Side-chain chemistry at a nanobody interface with a bacterial glucosaminidase domain

The site on the glucosaminidase domain-containing protein of Holdemania massiliensis posed a mixed chemical problem. Its helices presented aliphatic and aromatic side chains that favor burial, while the adjoining loops presented charges and backbone groups that need polar partners once water is displaced. A binder had to accommodate both at close quarters. All structures and changes in binding described here came from a computer model's assessment of predicted interfaces, and none was measured.

Target sequence: MTVVELYQPDEPAYTSDMDVSWHEWQPIGKAAGVVPVALLDLAEEYNINPVYAAAVFVLETDWGSSSAWLNNHNPAGIRCGDRYCKYGTATDGLRRMMEIMADYYTNGLTTVAQQRSLWSETEDTEQIVQLMIQLAEGK

Starting nanobody: QVQLQESGGGLVQAGGSLRLSCAASGSISSIYAMGWYRQAPGKQRELVAVIVGDRILYADSVKGRFTISRDNAKNTVYLQMDSLRPEDTAVYYCNADDKYYNFKKYWGQGTQVTVSS

Co-folded model of the target and the binder:
């Protein structure tokens, strides 16, 4: 069974029962220097699929290079009026990102496709799934 | 602030229809999504139908029976609920998402829909 066979648009965006396997996932390859350790800790705290959380981070920050992330601690590009919201710490911004995902699944948006369809103004579900595959493979 | 006013709930026999309305007022220019969630006794609130930009999302349990629509001139969304079943019994909440103010969510007070057998 390949990683491609494991990740599909209907993949759960959350972890309803704690499975040792999701605790064991760590960023490898290109992602290892990009995905913050705090993101993985917060994904566990909020019961979010950590590969999905990392894929959203990578997409939204263009692999950690976006000015909203670097200057505002704002990994999801969240708006506060005419400007990007500014968070006090990187952890604060990452927490806000996780809060939105958690709110989605508590209201019945339990799959990657469901969350991205509400979150993104454009269809990016397939792009997220391809990033999840890439991250799981360490590429 | 955004205010949401629901109307149209009530008691109906199985197989019947209801139409819910939700009018938004206040600082509404930054609202990007509006729609309906519901919460049955003892259950978590769940998405029913939401308009996001030009797209529509439906819960699988209501596809083909419920239709969401909007009147942009009135800043109002409607939920046409046909072929109602007892399991549709719930409090229906209007929701608006303000992506441009820190993903703030606004909720109406809810309107009861009761479907008798």
């Amino acid at each position: 069974m390949t990683v491609v066979e494991l990740y599909q648009p209907d993949e759960p965006a959350y972890t309803s029962d704690m499975d040792v396997s999701w605790h064991e996932w760590q960023p490898i390859g290109k992602a290892a220097g990009v995905v913050p350790v705090a993101l993985l800790d917060l994904a566990e705290e909020y019961n979010i699929n950590p590969v999905y959380a990392a894929a959203v981070f990578v997409l939204e920050t263009d692999w950690g290079s976006s000015s909203a992330w670097l200057n505002n601690h704002n990994p999801a590009g969240i708006r506060c009026g005419d400007r990007y919201c500014k968070y006090g710490t990187a952890t604060d911004g990452l927490r806000r990102m996780m809060e939105i995902m958690a709110d989605y699944y508590t209201n019945g948006l339990t799959t990657v496709a469901q969350q991205r369809s509400l979150w993104s103004e454009t269809e990016d579900t397939e792009q997220i799934v391809q990033l999840m595959i890439q991250l799981a493979e360490g590429k | 602030q955004v205010q949401l006013q629901e109307s149209g709930g009530g008691l109906v026999q199985a197989g019947g229809s209801l139409r819910l309305s939700c009018a938004a007022s206040g600082s509404i220019s930054s609202i990007y999504a509006m729609g309906w969630y519901r919460q049955a006794p003892g259950k978590q609130r769940e998405l029913v139908a939401v308009i996001v930009g030009d797209r529509i999302l439906y819960a699988d349990s209501v596809k083909g029976r419920f239709t969401i629509s909007r009147d942009n001139a009135k800043n109002t969304v409607y939920l046409q609920m046909d072929s109602l079943r007892p399991e549709d019994t719930a409090v229906y909440y209007c929701n608006a998402d303000d992506k441009y103010y820190n993903f703030k969510k606004y909720w109406g007070q809810g309107t009861q829909v009761t479907v008798s057998s």

Residues were numbered sequentially along each chain, without an antibody numbering scheme. All mutations were in the binder, and each mutant was compared with the parent sequence, meaning the best design up to that point.

Tyr101→Asn replaced a CDR3 ring that rested against target Gly81. Predicted affinity was higher, and the mutant became the parent sequence. Asn101 formed a main-chain hydrogen bond with target Arg79. In the binder framework, Gln44 reached target Tyr105 and Thr106, and Arg45 bonded to the Gly108 backbone, while Leu47 lost its bond to target Asn107. The smaller residue may have let the loop and framework settle more favorably.

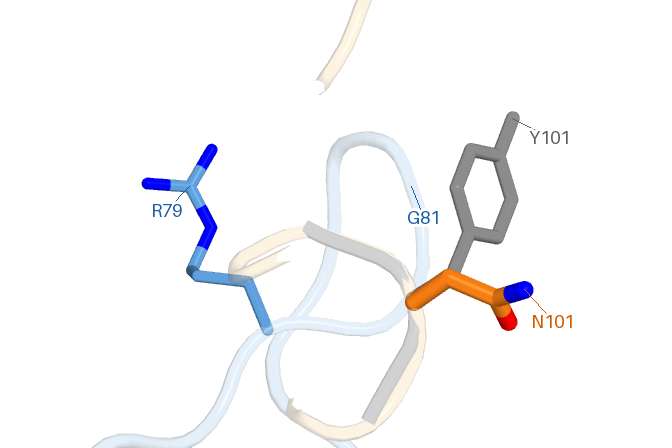
Tyr101→Asn near target Arg79 and Gly81, with the old side chain gray, the new one orange and target residues blue. Dashes in these pictures mark polar contacts in a single prediction; the discussion ignores those that don't recur across predictions.

In CDR2, Leu57→Asn changed a residue packed against target Ser117 and Leu118. The mutant had lower predicted affinity. Asn57 only grazed Ser117, and binder Asn101 lost its bond to target Arg79. A short polar amide was probably a poor substitute for hydrocarbon beside Leu118.

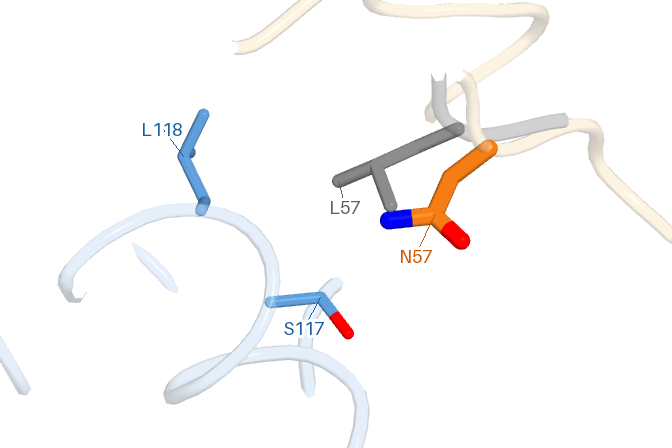
Leu57→Asn beside target Ser117 and Leu118.

Arg55→Gln, also in CDR2, replaced a hydrogen-bond donor to the backbone of target Ser117 and Ser120. Predicted affinity fell. Gln55 held no consistent contact, and the framework hydrogen bonds reverted toward their starting arrangement. Glutamine apparently lacked the reach and multiple donors that let arginine span two backbone sites.

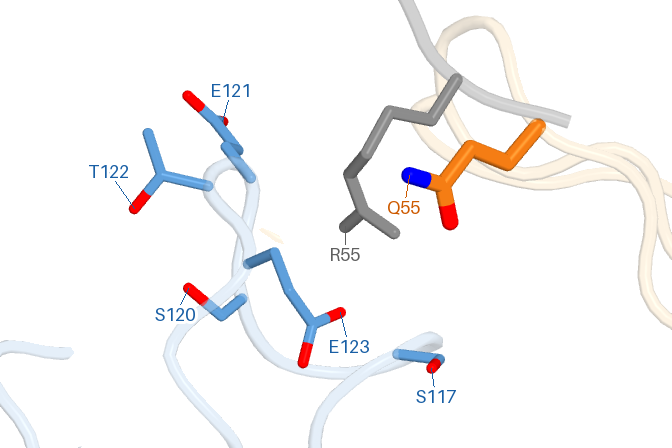
Arg55→Gln with target Ser117 and Ser120 through Glu123.

Tyr32→Phe/Arg55→Met altered the same arginine together with a CDR1 tyrosine that lay against target Glu121. Predicted affinity was much lower, and no reliable binding geometry emerged. Both mutations removed hydrogen-bonding groups near a polar loop, but their contributions could not be separated.

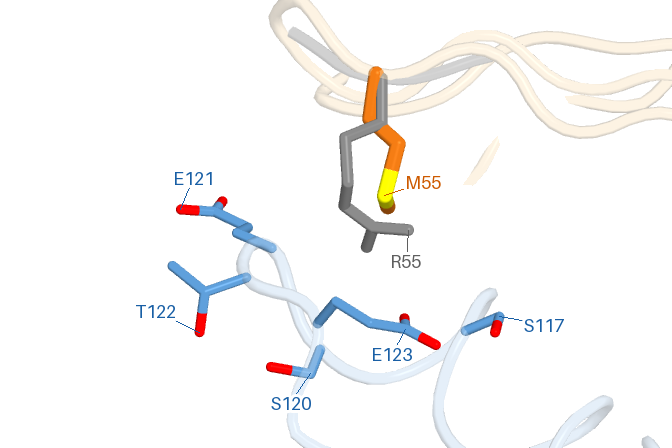
Arg55→Met, overlaid on the parent pose, with target Ser117 and Ser120 through Glu123.

The CDR3 mutation Lys105→Tyr replaced a lysine that formed a salt bridge with target Asp103 and packed against both it and Tyr104. This lowered predicted affinity. The new ring touched only Asp103, and the binder lost the contacts of Gln44 with target Thr106 and Asn101 with target Arg79. Its bulk may have been awkward here, with little gained in exchange for the ion pair.

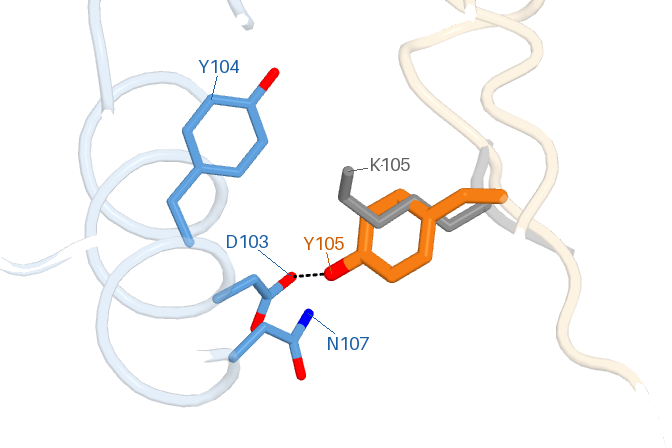
Lys105→Tyr near target Asp103, Tyr104 and Asn107.

Leu57→Arg placed a charge where leucine covered target Ser117 and Leu118. Predicted affinity was lower than that of the parent sequence. Arg57 packed against Ser117 and hydrogen-bonded to it but left Leu118, which binder Val50 now touched. The added bond seemingly did not repay the loss of leucine's nonpolar fit.

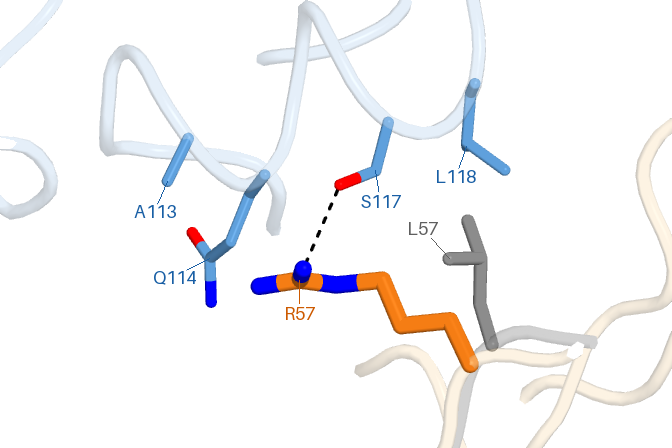
Leu57→Arg with target Ala113, Gln114, Ser117 and Leu118.

Arg55→Val put a short, branched side chain in place of the donor to the target Ser117 and Ser120 backbone. Predicted affinity dropped sharply. Val55 scarcely reached target Leu118, and the binder shifted, losing the contact of its Tyr32 with target Glu121 and bringing its Asp97 near the like charge of target Asp103. The arginine's bonds therefore seemed to help position the whole nanobody.

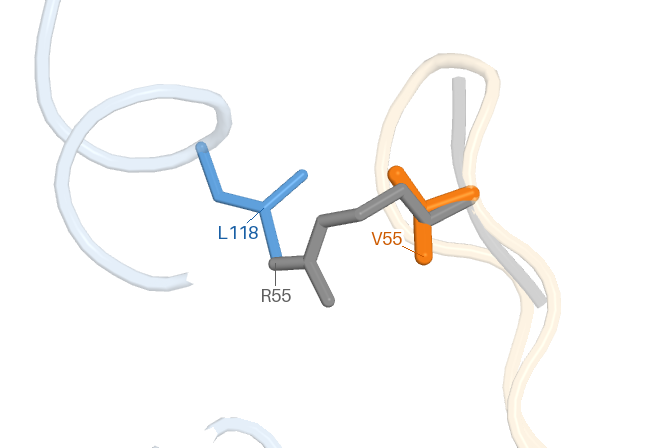
Arg55→Val near target Leu118, with the parent binder superposed on the mutant pose.

Ala33→Lys/Tyr100→Glu combined mutations in CDR1 and CDR3. Ala33 had only brushed target Leu118, whereas Tyr100 packed against target Arg79, bonded to Gly81 through the main chain and hydrogen-bonded to Glu121. The result was a much lower predicted affinity. In a shifted pose, Lys33 met target Asn107, and Glu100 formed a salt bridge with Arg79 but lay close to Glu121. Binder Asp97 also approached target Asp103. Repulsion or the added bulk at position 33 could have outweighed the new ion pair.

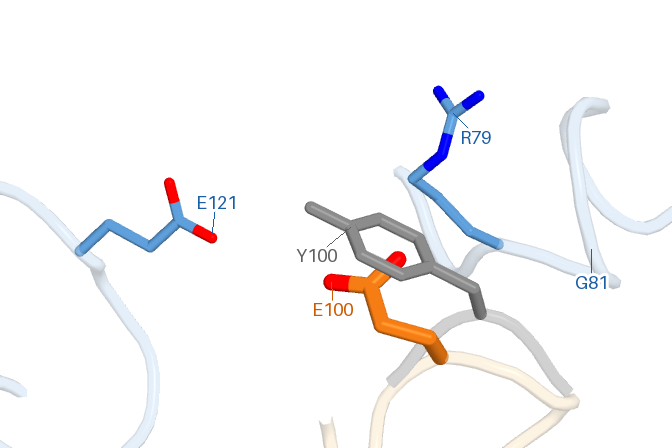
Tyr100→Glu among target Arg79, Gly81 and Glu121.

Lys99→Met/Phe103→Ile changed two CDR3 residues. Lys99 lightly touched target Arg79, Trp119 and Glu121, while Phe103 packed against target Ile78, Ile100 and Trp119 and bonded through its backbone to Arg96. Predicted affinity was far lower, and the mutant could not be placed with confidence. Losing the ring from this hydrophobic cluster was a plausible cause, although the lysine's charge was removed at the same time.

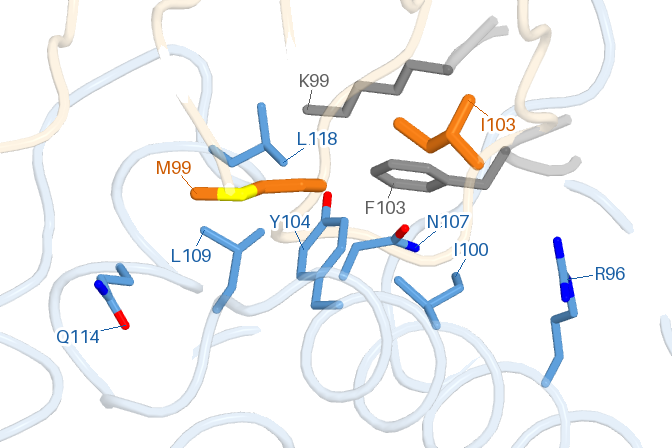
Lys99→Met/Phe103→Ile, overlaid on the parent pose, with target residues including Arg96, Ile100, Tyr104 and Leu118.

Leu57→Tyr introduced an aromatic ring at the contact with target Ser117 and Leu118. A large fall in predicted affinity followed. Tyr57 made only glancing contact with target Gln114 and Ser117, and binder Arg45 lost its hydrogen bond to target Asn107. The rigid ring probably could not occupy the space that leucine filled.

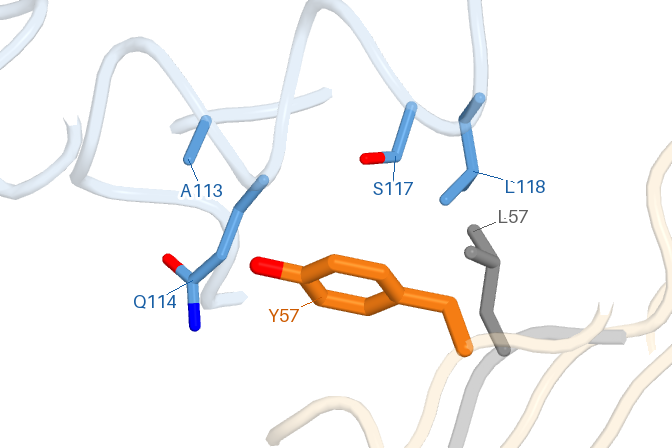
Leu57→Tyr with target Ala113, Gln114, Ser117 and Leu118.

Leu57→Met offered the same two target residues a flexible thioether. Predicted affinity was essentially unchanged, and the parent sequence was retained. Met57 preserved both contacts, while binder Lys99 came against target Glu121. Taken together, the substitutions suggested that this position suited a nonpolar side chain of about leucine's size.

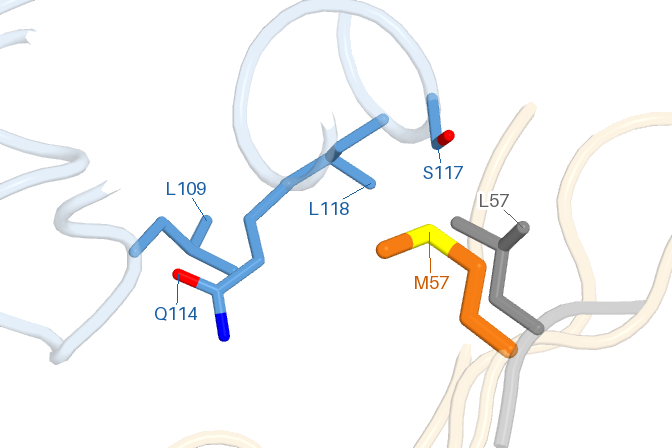
Leu57→Met with target Leu109, Gln114, Ser117 and Leu118.

Tyr100→Phe/Asn101→Trp removed the hydroxyl that bonded to target Glu121 and enlarged the residue whose main chain bonded to target Arg79. The pair gave lower predicted affinity. Phe100 kept its contacts with target Arg79 and Gly81, and Trp101 lay against Cys80 and Gly81, but both of those hydrogen bonds disappeared. So did the framework contacts acquired with Asn101, which hinted that a large ring at 101 was unfavorable, though the double mutant could not establish this.

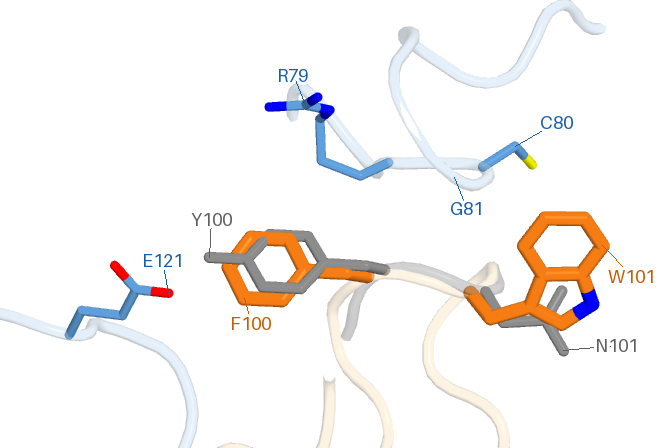
Tyr100→Phe/Asn101→Trp beside target Arg79, Cys80, Gly81 and Glu121.

In Asp97→Glu/Lys105→Ser, a CDR3 aspartate that barely reached target Tyr104 and Leu118 was lengthened, and the lysine paired with target Asp103 was replaced by a small neutral residue. Predicted affinity rose, making this mutant the parent sequence. Glu97 packed against Tyr104 and hydrogen-bonded to it, whereas Ser105 had no persistent contact. The extra methylene probably brought the carboxylate within reach. Neither mutation was tested alone, but the salt bridge was dispensable in this combination.

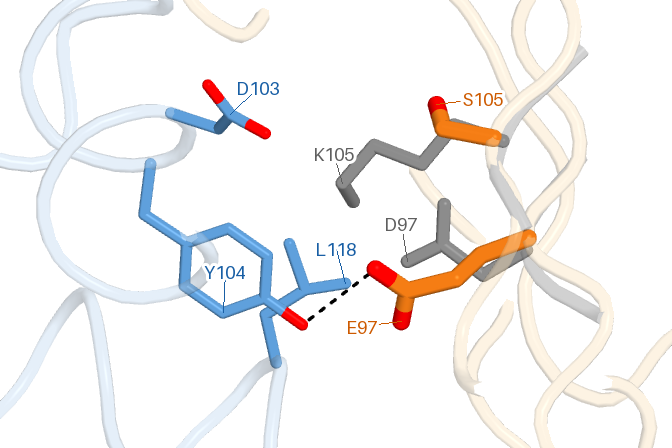
Asp97→Glu/Lys105→Ser near target Asp103, Tyr104 and Leu118.

Phe103→Leu exchanged the ring lying against target Ile78, Ile100 and Trp119 for a smaller aliphatic group. Predicted affinity was lower. The binder adopted a different pose, with Leu103 against target Pro36, Ala38, Ala90 and Thr91. As the earlier isoleucine mutant had hinted, hydrophobicity alone seemed insufficient to hold the original cluster without the ring's size and shape.

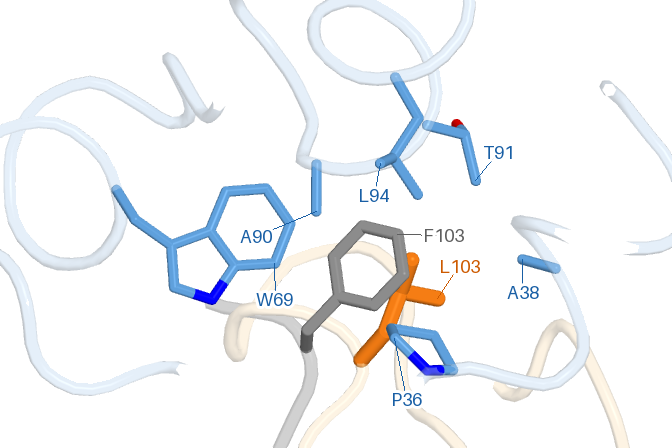
Phe103→Leu near target Pro36, Ala38, Ala90 and Thr91, with the parent binder superposed on the mutant pose.

Val50→Thr/Lys99→Arg changed a CDR2 valine in marginal contact with target Leu118 and a lysine that now bonded to the target Trp119 backbone. The mutant showed higher predicted affinity and was carried forward. Thr50 remained marginal, while Arg99 packed against Trp119 and hydrogen-bonded to target Tyr104 and the backbone of Leu118 and Trp119. Binder Phe103 traded target Ile78 for Tyr104, and binder Tyr100 lost its bond to target Glu121. The flat guanidinium group, with its several donors, offered the likelier explanation, although its effect was not isolated.

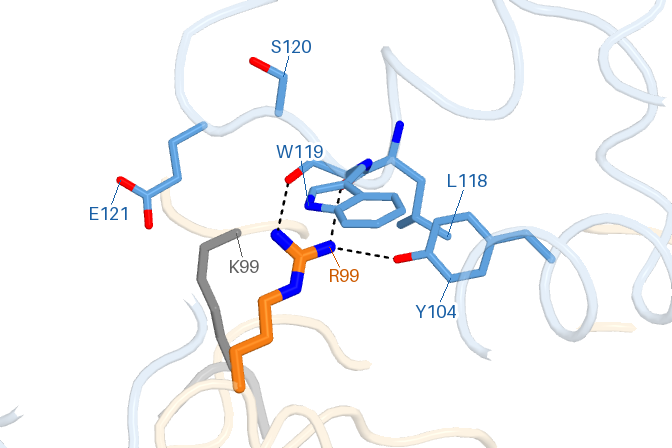
Lys99→Arg with target Tyr104, Leu118, Trp119, Ser120 and Glu121.

This mutant was the best design overall. It carried Val50→Thr/Asp97→Glu/Lys99→Arg/Tyr101→Asn/Lys105→Ser, and had a confidently modelled interface and much higher predicted affinity than the starting nanobody.

Final nanobody: QVQLQESGGGLVQAGGSLRLSCAASGSISSIYAMGWYRQAPGKQRELVATIVGDRILYADSVKGRFTISRDNAKNTVYLQMDSLRPEDTAVYYCNAEDRYNNFKSYWGQGTQVTVSS

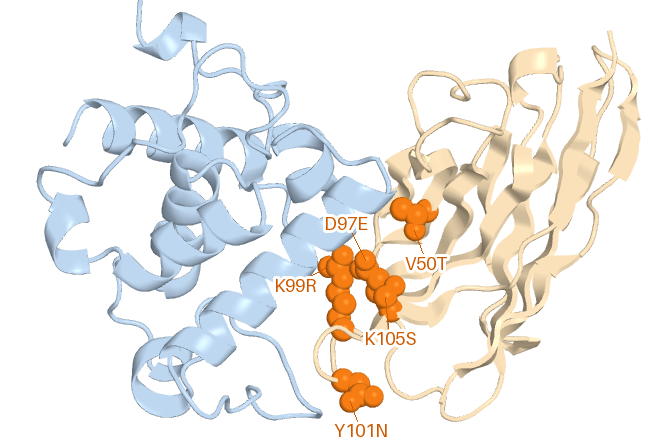
The final complex, with the target pale blue, the binder pale orange and side chains that differ from the start as orange spheres.

The predictions favored a binder that combined well-fitted nonpolar side chains with long polar ones. Phenylalanine at binder position 103 suited the cluster around target Ile100, Tyr104 and Trp119, and leucine or methionine at 57 covered Ser117 and Leu118. Arginines at 55 and 99 supplied donors to the target backbone between Ser117 and Ser120, while glutamate at 97 reached Tyr104. Binder Tyr100 and Asn102 held the loop around target Arg79, with asparagine preferred to tyrosine at 101, and framework residues enclosed target Asn107. The changes to avoid were shorter, uncharged residues at 55, polar or aromatic residues at 57, aliphatic replacements at 103 and a bulky ring at 105. Acidic groups close to target Asp103 or Glu121 also warranted caution, since they appeared in mutants with much lower predicted affinity.